Recognition of the FAD assembly factor SdhE by an antibody Fv

The target was SdhE from Pseudomonadota: MSELNKLRWRCRRGTLELDLMLTRYLENGFLSAKPEEQQAFLQLLDCEDTDLMHFLMGEGVPTHSALAALVGKIRILPVRQ

The starting Fv had these heavy and light variable domains: VH: EVQLVQSGAEVKKPGESLKISCKGSGYTFTDYAIGWVRQMPGKGLEWMGIILSSLSYIRYSPSFQGQVTISADKSITTAYLQWSSLKASDTAMYYCARRSGPGSQFAVDLWGQGTLVTVSS VL: DIVMTQTPLSSPVTLGQPASISCRSSQSVSFSGKYNFLSWLQQRPGQPPRLLIYEASKRASGVPDRFSGSGAGTDFTLKISRVEAEDVGVYYCMQLFQTPVTFGGGTKVEIK

Folding the sequences together gives this model.
């Protein structure tokens, strides 16, 4: 599983929420995803951290439809108490 | 009852190994990360690292990288902090604390009672 | 690492009077003007830390409404509107935005 371990390393961005959101998708969603979605995740991991912050935690929407759909799956949704 | 229960106080000599535990109960252990916090006598709090066992996610603070090992056993809902060779400077109170997984509130909301580790000749 | 600086280091307060504790981070622990990754903890003498405030301003379950938090970005404040004897202890701010997680140096609240 050296390829999966490389992806785990790429998920470690330094922002705690990014680390957790990306790692959750990798561990729970990536292997069962269709190849198009898997490729979209690889493209997402190639983004700069500022873009990832805007996509996953802010209001940014990627223009590429497969990335936009994937971002929708990964985005953090605050729990209201 | 939702709680983190830590193993008892330890008195050790320099060079000895030690593994202390933090057992979570009353909640779904794999939904939360466990962090370890050191408090040296009379000092403030220091984050050592964090594990989210369901995701195989472990991250150490730089000053603790290579100094301790953080691990967990999901089957008994327990996290561990481990030294291979204790130093006198490891004398401190060690807390475990849980943090919600992603998509939840941004909080460390539950703390263990602490494990006092004393390392002296 | 994000450095968290608390002031004052010690806050002796007359019973029933307000207390105010400041926490400044070396870089923003907020994102998009909405997310504040800042918590306040209370540590009573001889006890573990306890969560008081999360996301800068939200009270944790069971925390009295005399505790309030405010701020964003790099500047945060914890206020105790009327200090009670049980409020004696050390208060820490804590950022959960970037790894490693970091704490302020603590503020000791005591009754004078």
């Amino acid at each position: 599983m050296s390829e999966l371990n490389k992806l785990r390393w790429r998920c470690r961005r330094g922002t705690l929420e990014l680390d957790l959101m990306l790692t959750r998708y990798l561990e729970n969603g990536f292997l069962s995803a269709k190849p198009e979605e898997q490729q979209a995740f690889l493209q997402l991991l190639d983004c700069e951290d500022t873009d990832l912050m805007h996509f996953l935690m802010g209001e940014g929407v990627p223009t590429h439809s497969a990335l936009a759909a994937l971002v929708g799956k990964i985005r953090i949704l605050p729990v209201r108490q | 009852e939702v709680q983190l229960v830590q193993s008892g106080a330890e008195v050790k000599k320099p060079g000895e190994s030690l593994k202390i535990s933090c057992k979570g109960s009353g909640y779904t252990f794999t939904d939360y990360a466990i962090g370890w916090v050191r408090q040296m006598p009379g000092k403030g709090l220091e984050w050592m690292g964090i594990i989210l066992s369901s995701l195989s996610y472990i991250r150490y603070s730089p000053s603790f990288q290579g100094q301790v090992t953080i691990s967990a056993d999901k089957s008994i809902t327990t996290a561990y902090l481990q030294w291979s060779s204790l130093k006198a400077s490891d004398t401190a109170m060690y807390y475990c604390a849980r943090r919600s997984g992603p998509g939840s509130q941004f909080a460390v909301d539950l703390w263990g009672q602490g494990t006092l580790v004393t390392v002296s000749s | 690492d994000i450095v968290m600086t608390q002031t004052p280091l010690s806050s002796p307060v007359t019973l029933g009077q307000p207390a105010s504790i400041s926490c400044r981070s070396s870089q923003s622990v907020s994102f998009s003007g909405k997310y504040n990754f800042l918590s306040w903890l209370q540590q009573r003498p001889g006890q573990p830390p306890r969560l008081l405030i999360y996301e800068a301003s939200k009270r944790a379950s069971g925390v009295p409404d005399r505790f309030s938090g405010s701020g964003a970005g790099t500047d945060f404040t914890l206020k105790i509107s009327r200090v009670e004897a049980e409020d004696v202890g050390v208060y820490y701010c804590m950022q959960l935005f970037q790894t490693p997680v970091t704490f302020g140096g603590g503020t000791k609240v005591e009754i004078k």

The site centred on a target helix bearing Leu16, Glu17, Asp19, Leu20, Met21, Thr23, Arg24 and Glu27, a mixture of hydrophobic, polar and charged side chains met mainly by CDR-H2 and CDR-H3. CDR-L3 lay against the start of this helix and the preceding loop, while CDR-L1 covered a second helical patch formed by Met53, His54 and Met57.

Binder residues are labelled heavy or light throughout and numbered sequentially along each chain; unlabelled residues belong to the target. All structures and outcomes were computed, and none was measured experimentally.

1. The swaps heavy I58W, light F97L and light T99I were together predicted to strengthen binding. In CDR-L3, light Ile99 gave up the threonine's side-chain hydrogen bond to Gly14 but kept the backbone bond and the packing against Leu16, which may favor a nonpolar neighbour. Light Leu97 retained its backbone bond to Leu16 while losing the phenylalanine's contacts with Thr15 and Met53. In CDR-H2, heavy Trp58 only grazed Arg12, where there had been a backbone hydrogen bond. These changes, mostly losses, did not explain the gain. The variant became the parent sequence.

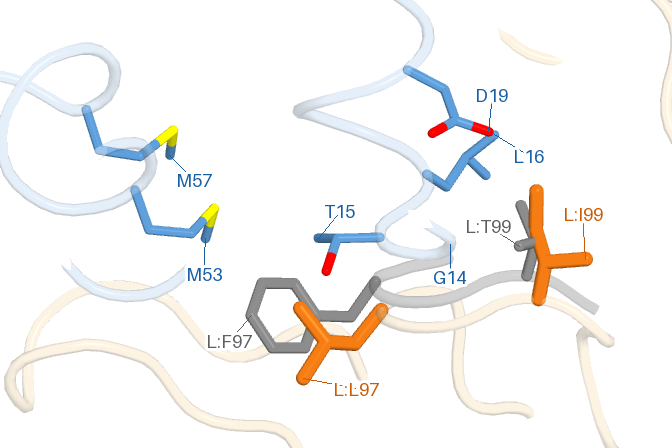
Light F97L and T99I beside target Gly14, Thr15, Leu16 and Met53, with old side chains in gray, new ones in orange and target residues in blue. The close-ups each come from a single predicted structure, whose polar contacts are dashed; only those that persist from model to model count as bonds in the text.

2. With heavy R99T, P102M and F106L, all in CDR-H3, predicted affinity fell. Heavy Thr99 lost the arginine's salt bridge to Glu17 and its contact with Leu16. Heavy Met102 lay against Val79 instead of Leu20, Met21 and Arg24, and heavy Leu106 exchanged Glu17 and Met57 for Leu16. The loop had released much of the central helix, a likely reason for the decline.

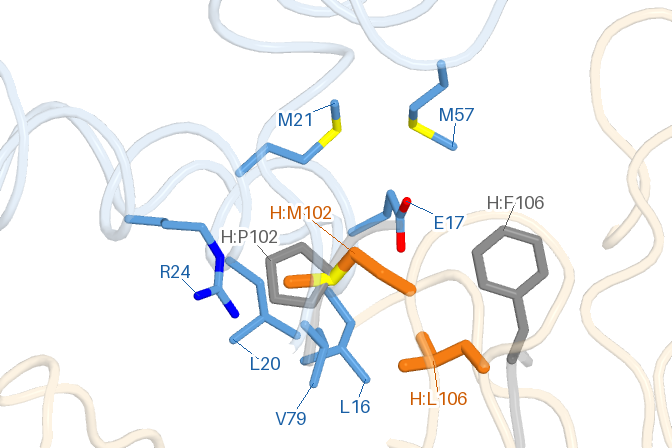
Heavy P102M and F106L with target Leu16, Glu17, Leu20, Met57 and Val79.

3. A variant carrying heavy W58I, heavy G101R and light L97F was predicted to bind more weakly than the parent sequence. The restored heavy Ile58 made little contact with Arg12, and the restored light Phe97 regained Thr15. In CDR-H3, where the glycine had brushed Leu20 and Val79, heavy Arg101 found no lasting partner, and adjacent heavy Pro102 lost its packing against Arg24. The long side chain may have disturbed the loop, but its effect could not be separated from the reversions.

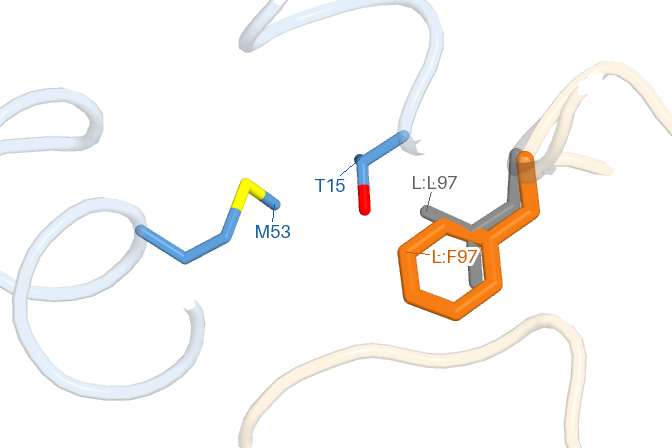
Light L97F near target Thr15 and Met53.

4. Heavy T28E, heavy G101W and light L96Y made the modelled interaction much weaker. Heavy Glu28 in CDR-H1 gained a salt bridge to Arg80, while light Tyr96, like the leucine before it, scarcely reached Leu16. Heavy Trp101 covered Leu20, Arg24 and Val79, but heavy Pro102 no longer packed against Leu20 or Arg24. The indole seemed to have won its contacts at its neighbour's expense, suggesting that this loop position suited a small, flexible glycine.

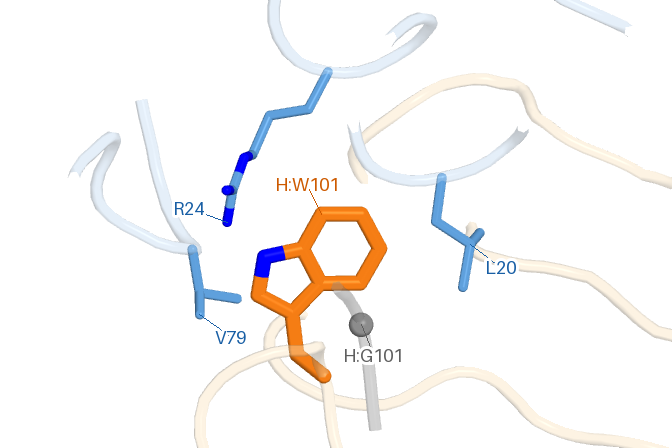
Heavy G101W among target Leu20, Arg24 and Val79.

5. Combining heavy L55T, heavy Y57K and light I99H was predicted to be strongly deleterious, and no reliable bound arrangement emerged. In the parent sequence, heavy Tyr57 in CDR-H2 hydrogen-bonded to Asp19 and rested against Asp19, Leu20 and Thr23, while heavy Leu55 met Arg24 and light Ile99 met Leu16. Each replacement was more polar and may have suited this packing poorly.

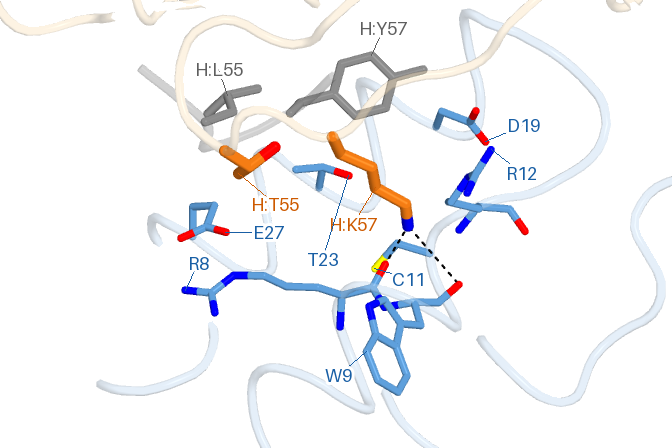
Heavy Y57K and L55T with target Arg8, Arg12, Asp19, Thr23 and Glu27.

6. Heavy D31G, heavy Y57H and light I99V were predicted to weaken binding. Heavy His57 touched Arg12 and Thr23 but lost Leu20 and the hydrogen bond to Asp19, plausibly because its smaller ring lacked the reach of the tyrosine hydroxyl. Heavy Gly31 gave up a CDR-H1 contact with Val79. Light Val99 preserved the interactions with Gly14 and Leu16, making the heavy-chain swaps the likelier cause.

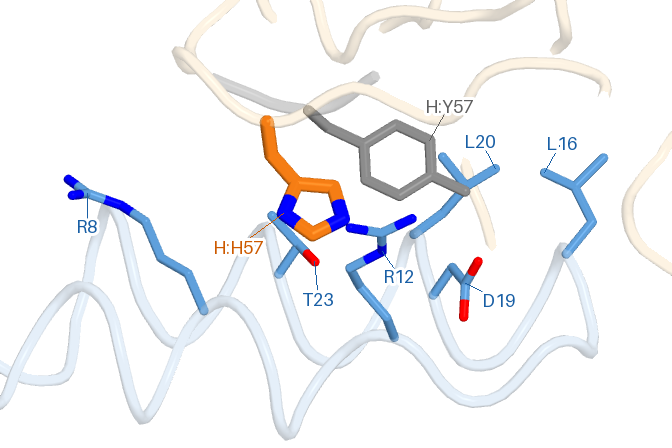
Heavy Y57H beside target Arg12, Asp19, Leu20 and Thr23.

7. When heavy D31L, heavy S104D and light K34E were introduced, predicted affinity fell sharply. The Fv could not be placed with confidence, so only the former contacts offered clues. Heavy Asp31 had lain against Val79, heavy Ser104 had skimmed it, and light Lys34 in CDR-L1 had paired with Glu59. Reversing that lysine's charge could have turned attraction into repulsion, although the swap was not tested alone.

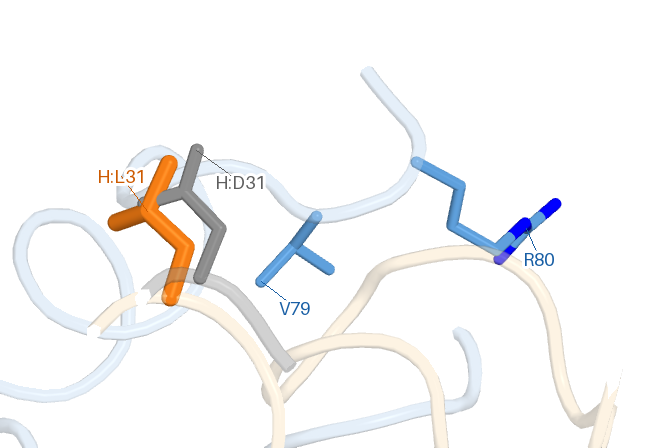
Heavy D31L with target Val79 and Arg80.

8. The variant with heavy Y57L, R99V and F106N was predicted to bind far more weakly and yielded no dependable model of the complex. Leucine could not supply the tyrosine's hydrogen bond to Asp19, valine could not form the arginine's salt bridge to Glu17, and asparagine lacked the ring that had met Glu17 and Met57. Removing partners from both acidic residues at once probably contributed.

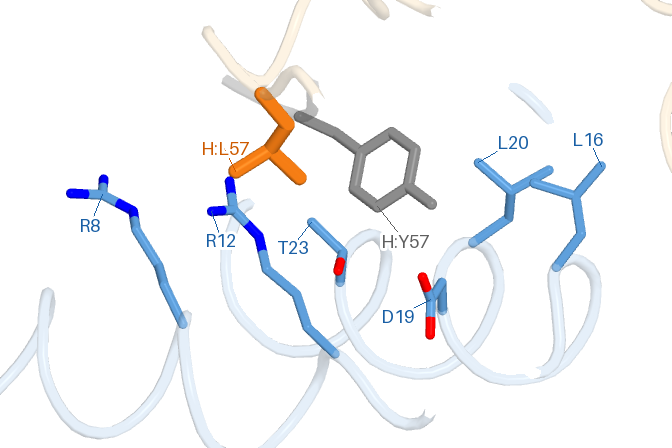
Heavy Y57L, superimposed on the parent's pose, near target Asp19, Leu20 and Thr23.

9. With heavy L55I, R99K and P102L, predicted affinity rose. In CDR-H2, heavy Ile55 spread across Thr23, Arg24 and Glu27, where the leucine had met only Arg24. In CDR-H3, heavy Lys99 kept the Glu17 salt bridge and the Leu16 contact while adding Leu20. Heavy Leu102 lost the proline's backbone hydrogen bond to Arg24 but still covered Leu20, Met21 and Arg24. Nearby, heavy Ile50, Leu52 and Ser56 gained contacts with target Leu16, Leu20 and Arg8, respectively. Fuller nonpolar coverage of the helix, with the charge pair intact, was a plausible basis for the joint gain. This variant became the parent sequence.

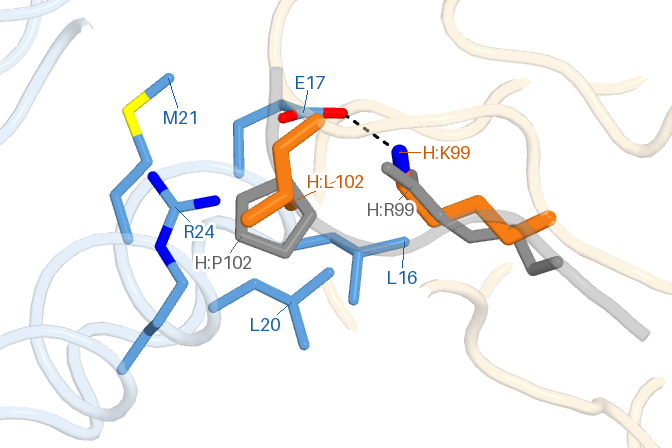
Heavy P102L and R99K beside target Leu16, Glu17, Leu20, Met21 and Arg24.

10. Heavy I50Y, heavy F106G and light K34S were predicted to weaken binding greatly. Heavy Tyr50 kept Leu16 and added packing against Leu20 and a hydrogen bond to Asp19, but heavy Tyr57 lost Leu20. Heavy Gly106 left Glu17 and Met57 without the aromatic ring, heavy Leu102 lost Met21, and light Ser34 could not maintain the salt bridge to Glu59. A gap in CDR-H3 packing, perhaps with crowding in CDR-H2, may have outweighed the new bond.

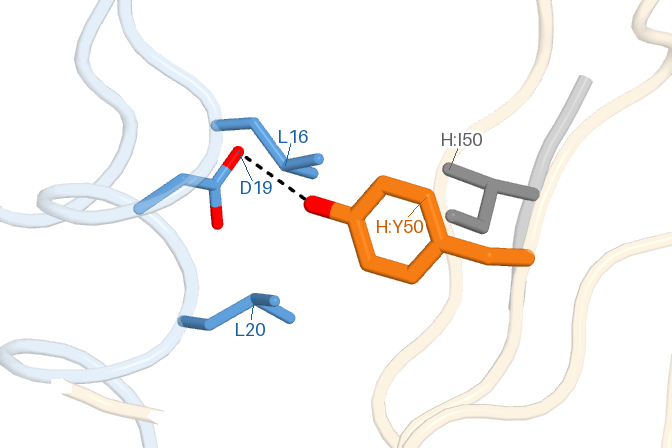
Heavy I50Y with target Leu16, Asp19 and Leu20.

11. After the swaps heavy Y57R, heavy G103E and light Y35A, the modelled interaction became far weaker, and the Fv shifted on the target. Heavy Arg57 left Asp19 and Leu20 for a salt bridge with Glu27, bringing its positive charge close to Arg8. Heavy Glu103 touched Arg75 in place of the glycine's backbone hydrogen bond to Glu17. Light Ala35 lost the tyrosine's packing and hydrogen bonds with Met57 and Glu59. With CDR-H2, CDR-H3 and CDR-L1 all affected, no single cause could be assigned.

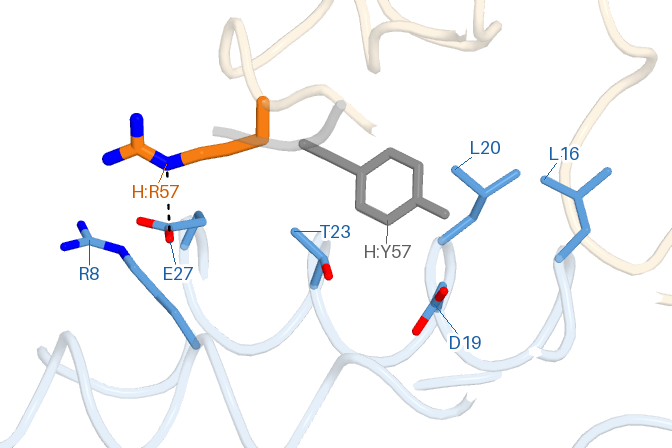
Heavy Y57R among target Arg8, Asp19, Thr23 and Glu27.

12. Heavy I55L, heavy F106Y and light V101G were predicted to be roughly neutral. Heavy Leu55 kept Thr23 and Arg24 but lost Glu27, heavy Tyr106 kept Glu17 but lost Met57, and light Gly101 in CDR-L3 shed only a marginal contact with Leu16. Light Tyr35 also released Met57, which light Phe37 took up, perhaps in compensation. Conservative heavy-chain swaps thus appeared tolerable here. The parent sequence was retained.

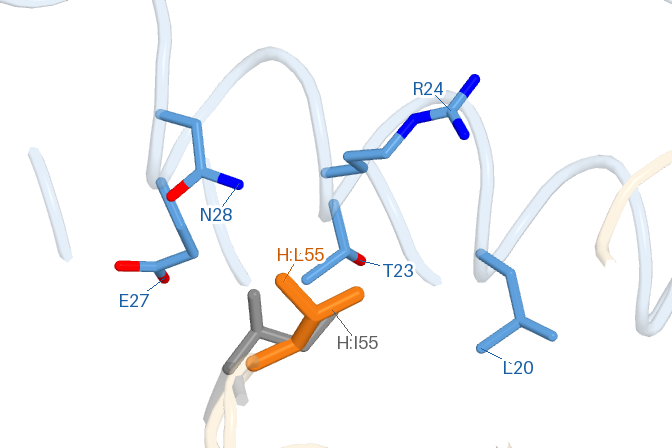
Heavy I55L beside target Thr23, Arg24 and Glu27.

13. For heavy Y57R, heavy K99Q and light F31Y, predicted affinity dropped steeply, and the binding orientation was left uncertain. The heavy-chain swaps removed the hydroxyl that had served Asp19 and the positive charge that had served Glu17, a plausible explanation resembling that for variant 8. Light Phe31 had nestled against Met53, His54 and Met57; whether this patch could accept an added hydroxyl remained unresolved.

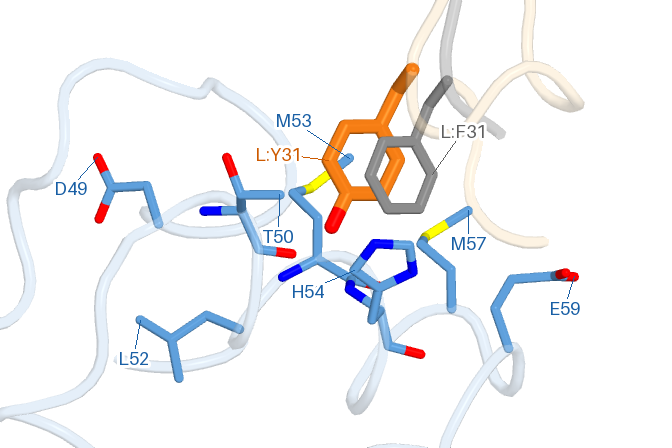
Light F31Y, superimposed on the parent's pose, with target Met53, His54 and Met57.

14. A variant combining heavy S56P, light K34G and light L97F was predicted to bind about as tightly as the parent sequence, which was kept. Heavy Pro56 contacted Glu27 instead of Arg8, and light Phe97 added Thr15 and Met53 while preserving its backbone bond to Leu16. Light Gly34 lost the salt bridge to Glu59, and light Tyr35 also disengaged from that residue. Either Glu59 contributed little, or the added packing offset its loss.

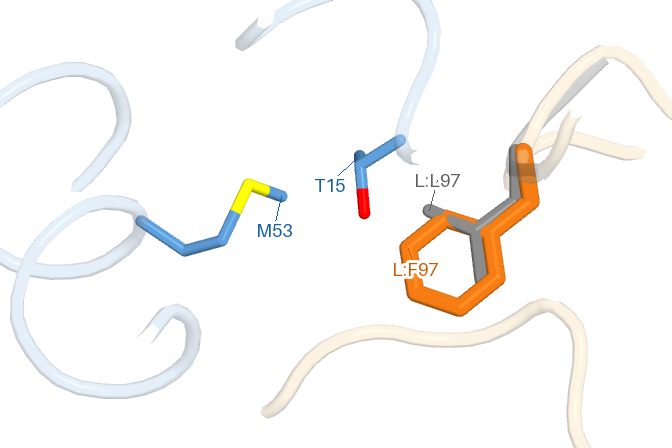
Light L97F alongside target Thr15 and Met53.

15. Together, heavy Y57R, light Y35V and light I99V were predicted to be deleterious. Heavy Arg57 again abandoned Asp19 and Leu20, lying against Thr23, Glu27 and the like-charged Arg8. Light Val35 still touched Met57 but lacked the tyrosine's hydrogen bonds, and light Lys34 lost its salt bridge. Light Val99 kept its backbone bond to Gly14 and its contact with Leu16, so the tyrosine replacements seemed the more probable causes.

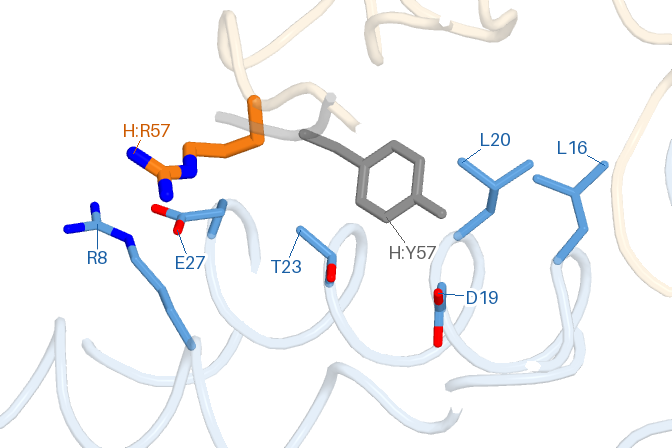
Heavy Y57R with target Arg8, Asp19, Leu20, Thr23 and Glu27.

The best design overall was variant 9, carrying heavy L55I, I58W, R99K and P102L with light F97L and T99I. It was predicted to bind far more tightly than the starting Fv, although confidence in its modelled interface was only moderate.

Its sequence was: VH: EVQLVQSGAEVKKPGESLKISCKGSGYTFTDYAIGWVRQMPGKGLEWMGIILSSISYWRYSPSFQGQVTISADKSITTAYLQWSSLKASDTAMYYCARKSGLGSQFAVDLWGQGTLVTVSS VL: DIVMTQTPLSSPVTLGQPASISCRSSQSVSFSGKYNFLSWLQQRPGQPPRLLIYEASKRASGVPDRFSGSGAGTDFTLKISRVEAEDVGVYYCMQLLQIPVTFGGGTKVEIK

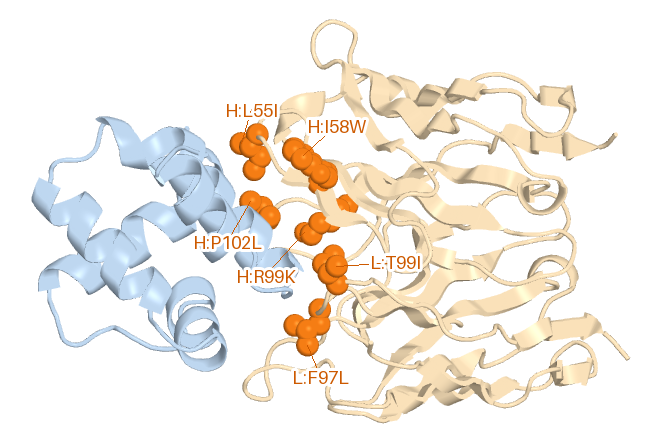
The whole final complex, with the target in pale blue, the binder in pale orange and side chains that differ from the start as orange spheres.

The predictions favored a binder that covered the nonpolar face of the central helix while satisfying its acidic residues. This meant tyrosine at heavy 57, bonding to Asp19 alongside a salt bridge from heavy Arg59, and a long positive side chain at heavy 99 for Glu17. Around them, the preferred combination had aliphatic residues at heavy 55 and 102, an aromatic ring at heavy 106, and glycines at heavy 101 and 103. Light 97 and 99 held Leu16 and Gly14 through backbone hydrogen bonds and carried hydrophobic side chains, while light Phe31 and light Tyr35 covered the methionine-rich patch.

Because swaps always came in groups, these individual preferences remained inferences. The predictions disfavored every variant that replaced heavy Tyr57, removed the charge at heavy 99, enlarged either of those glycines, removed the ring from heavy 106 or light 35, or placed an acid opposite Glu59. New peripheral salt bridges did not rescue variants that had lost contacts with the central helix.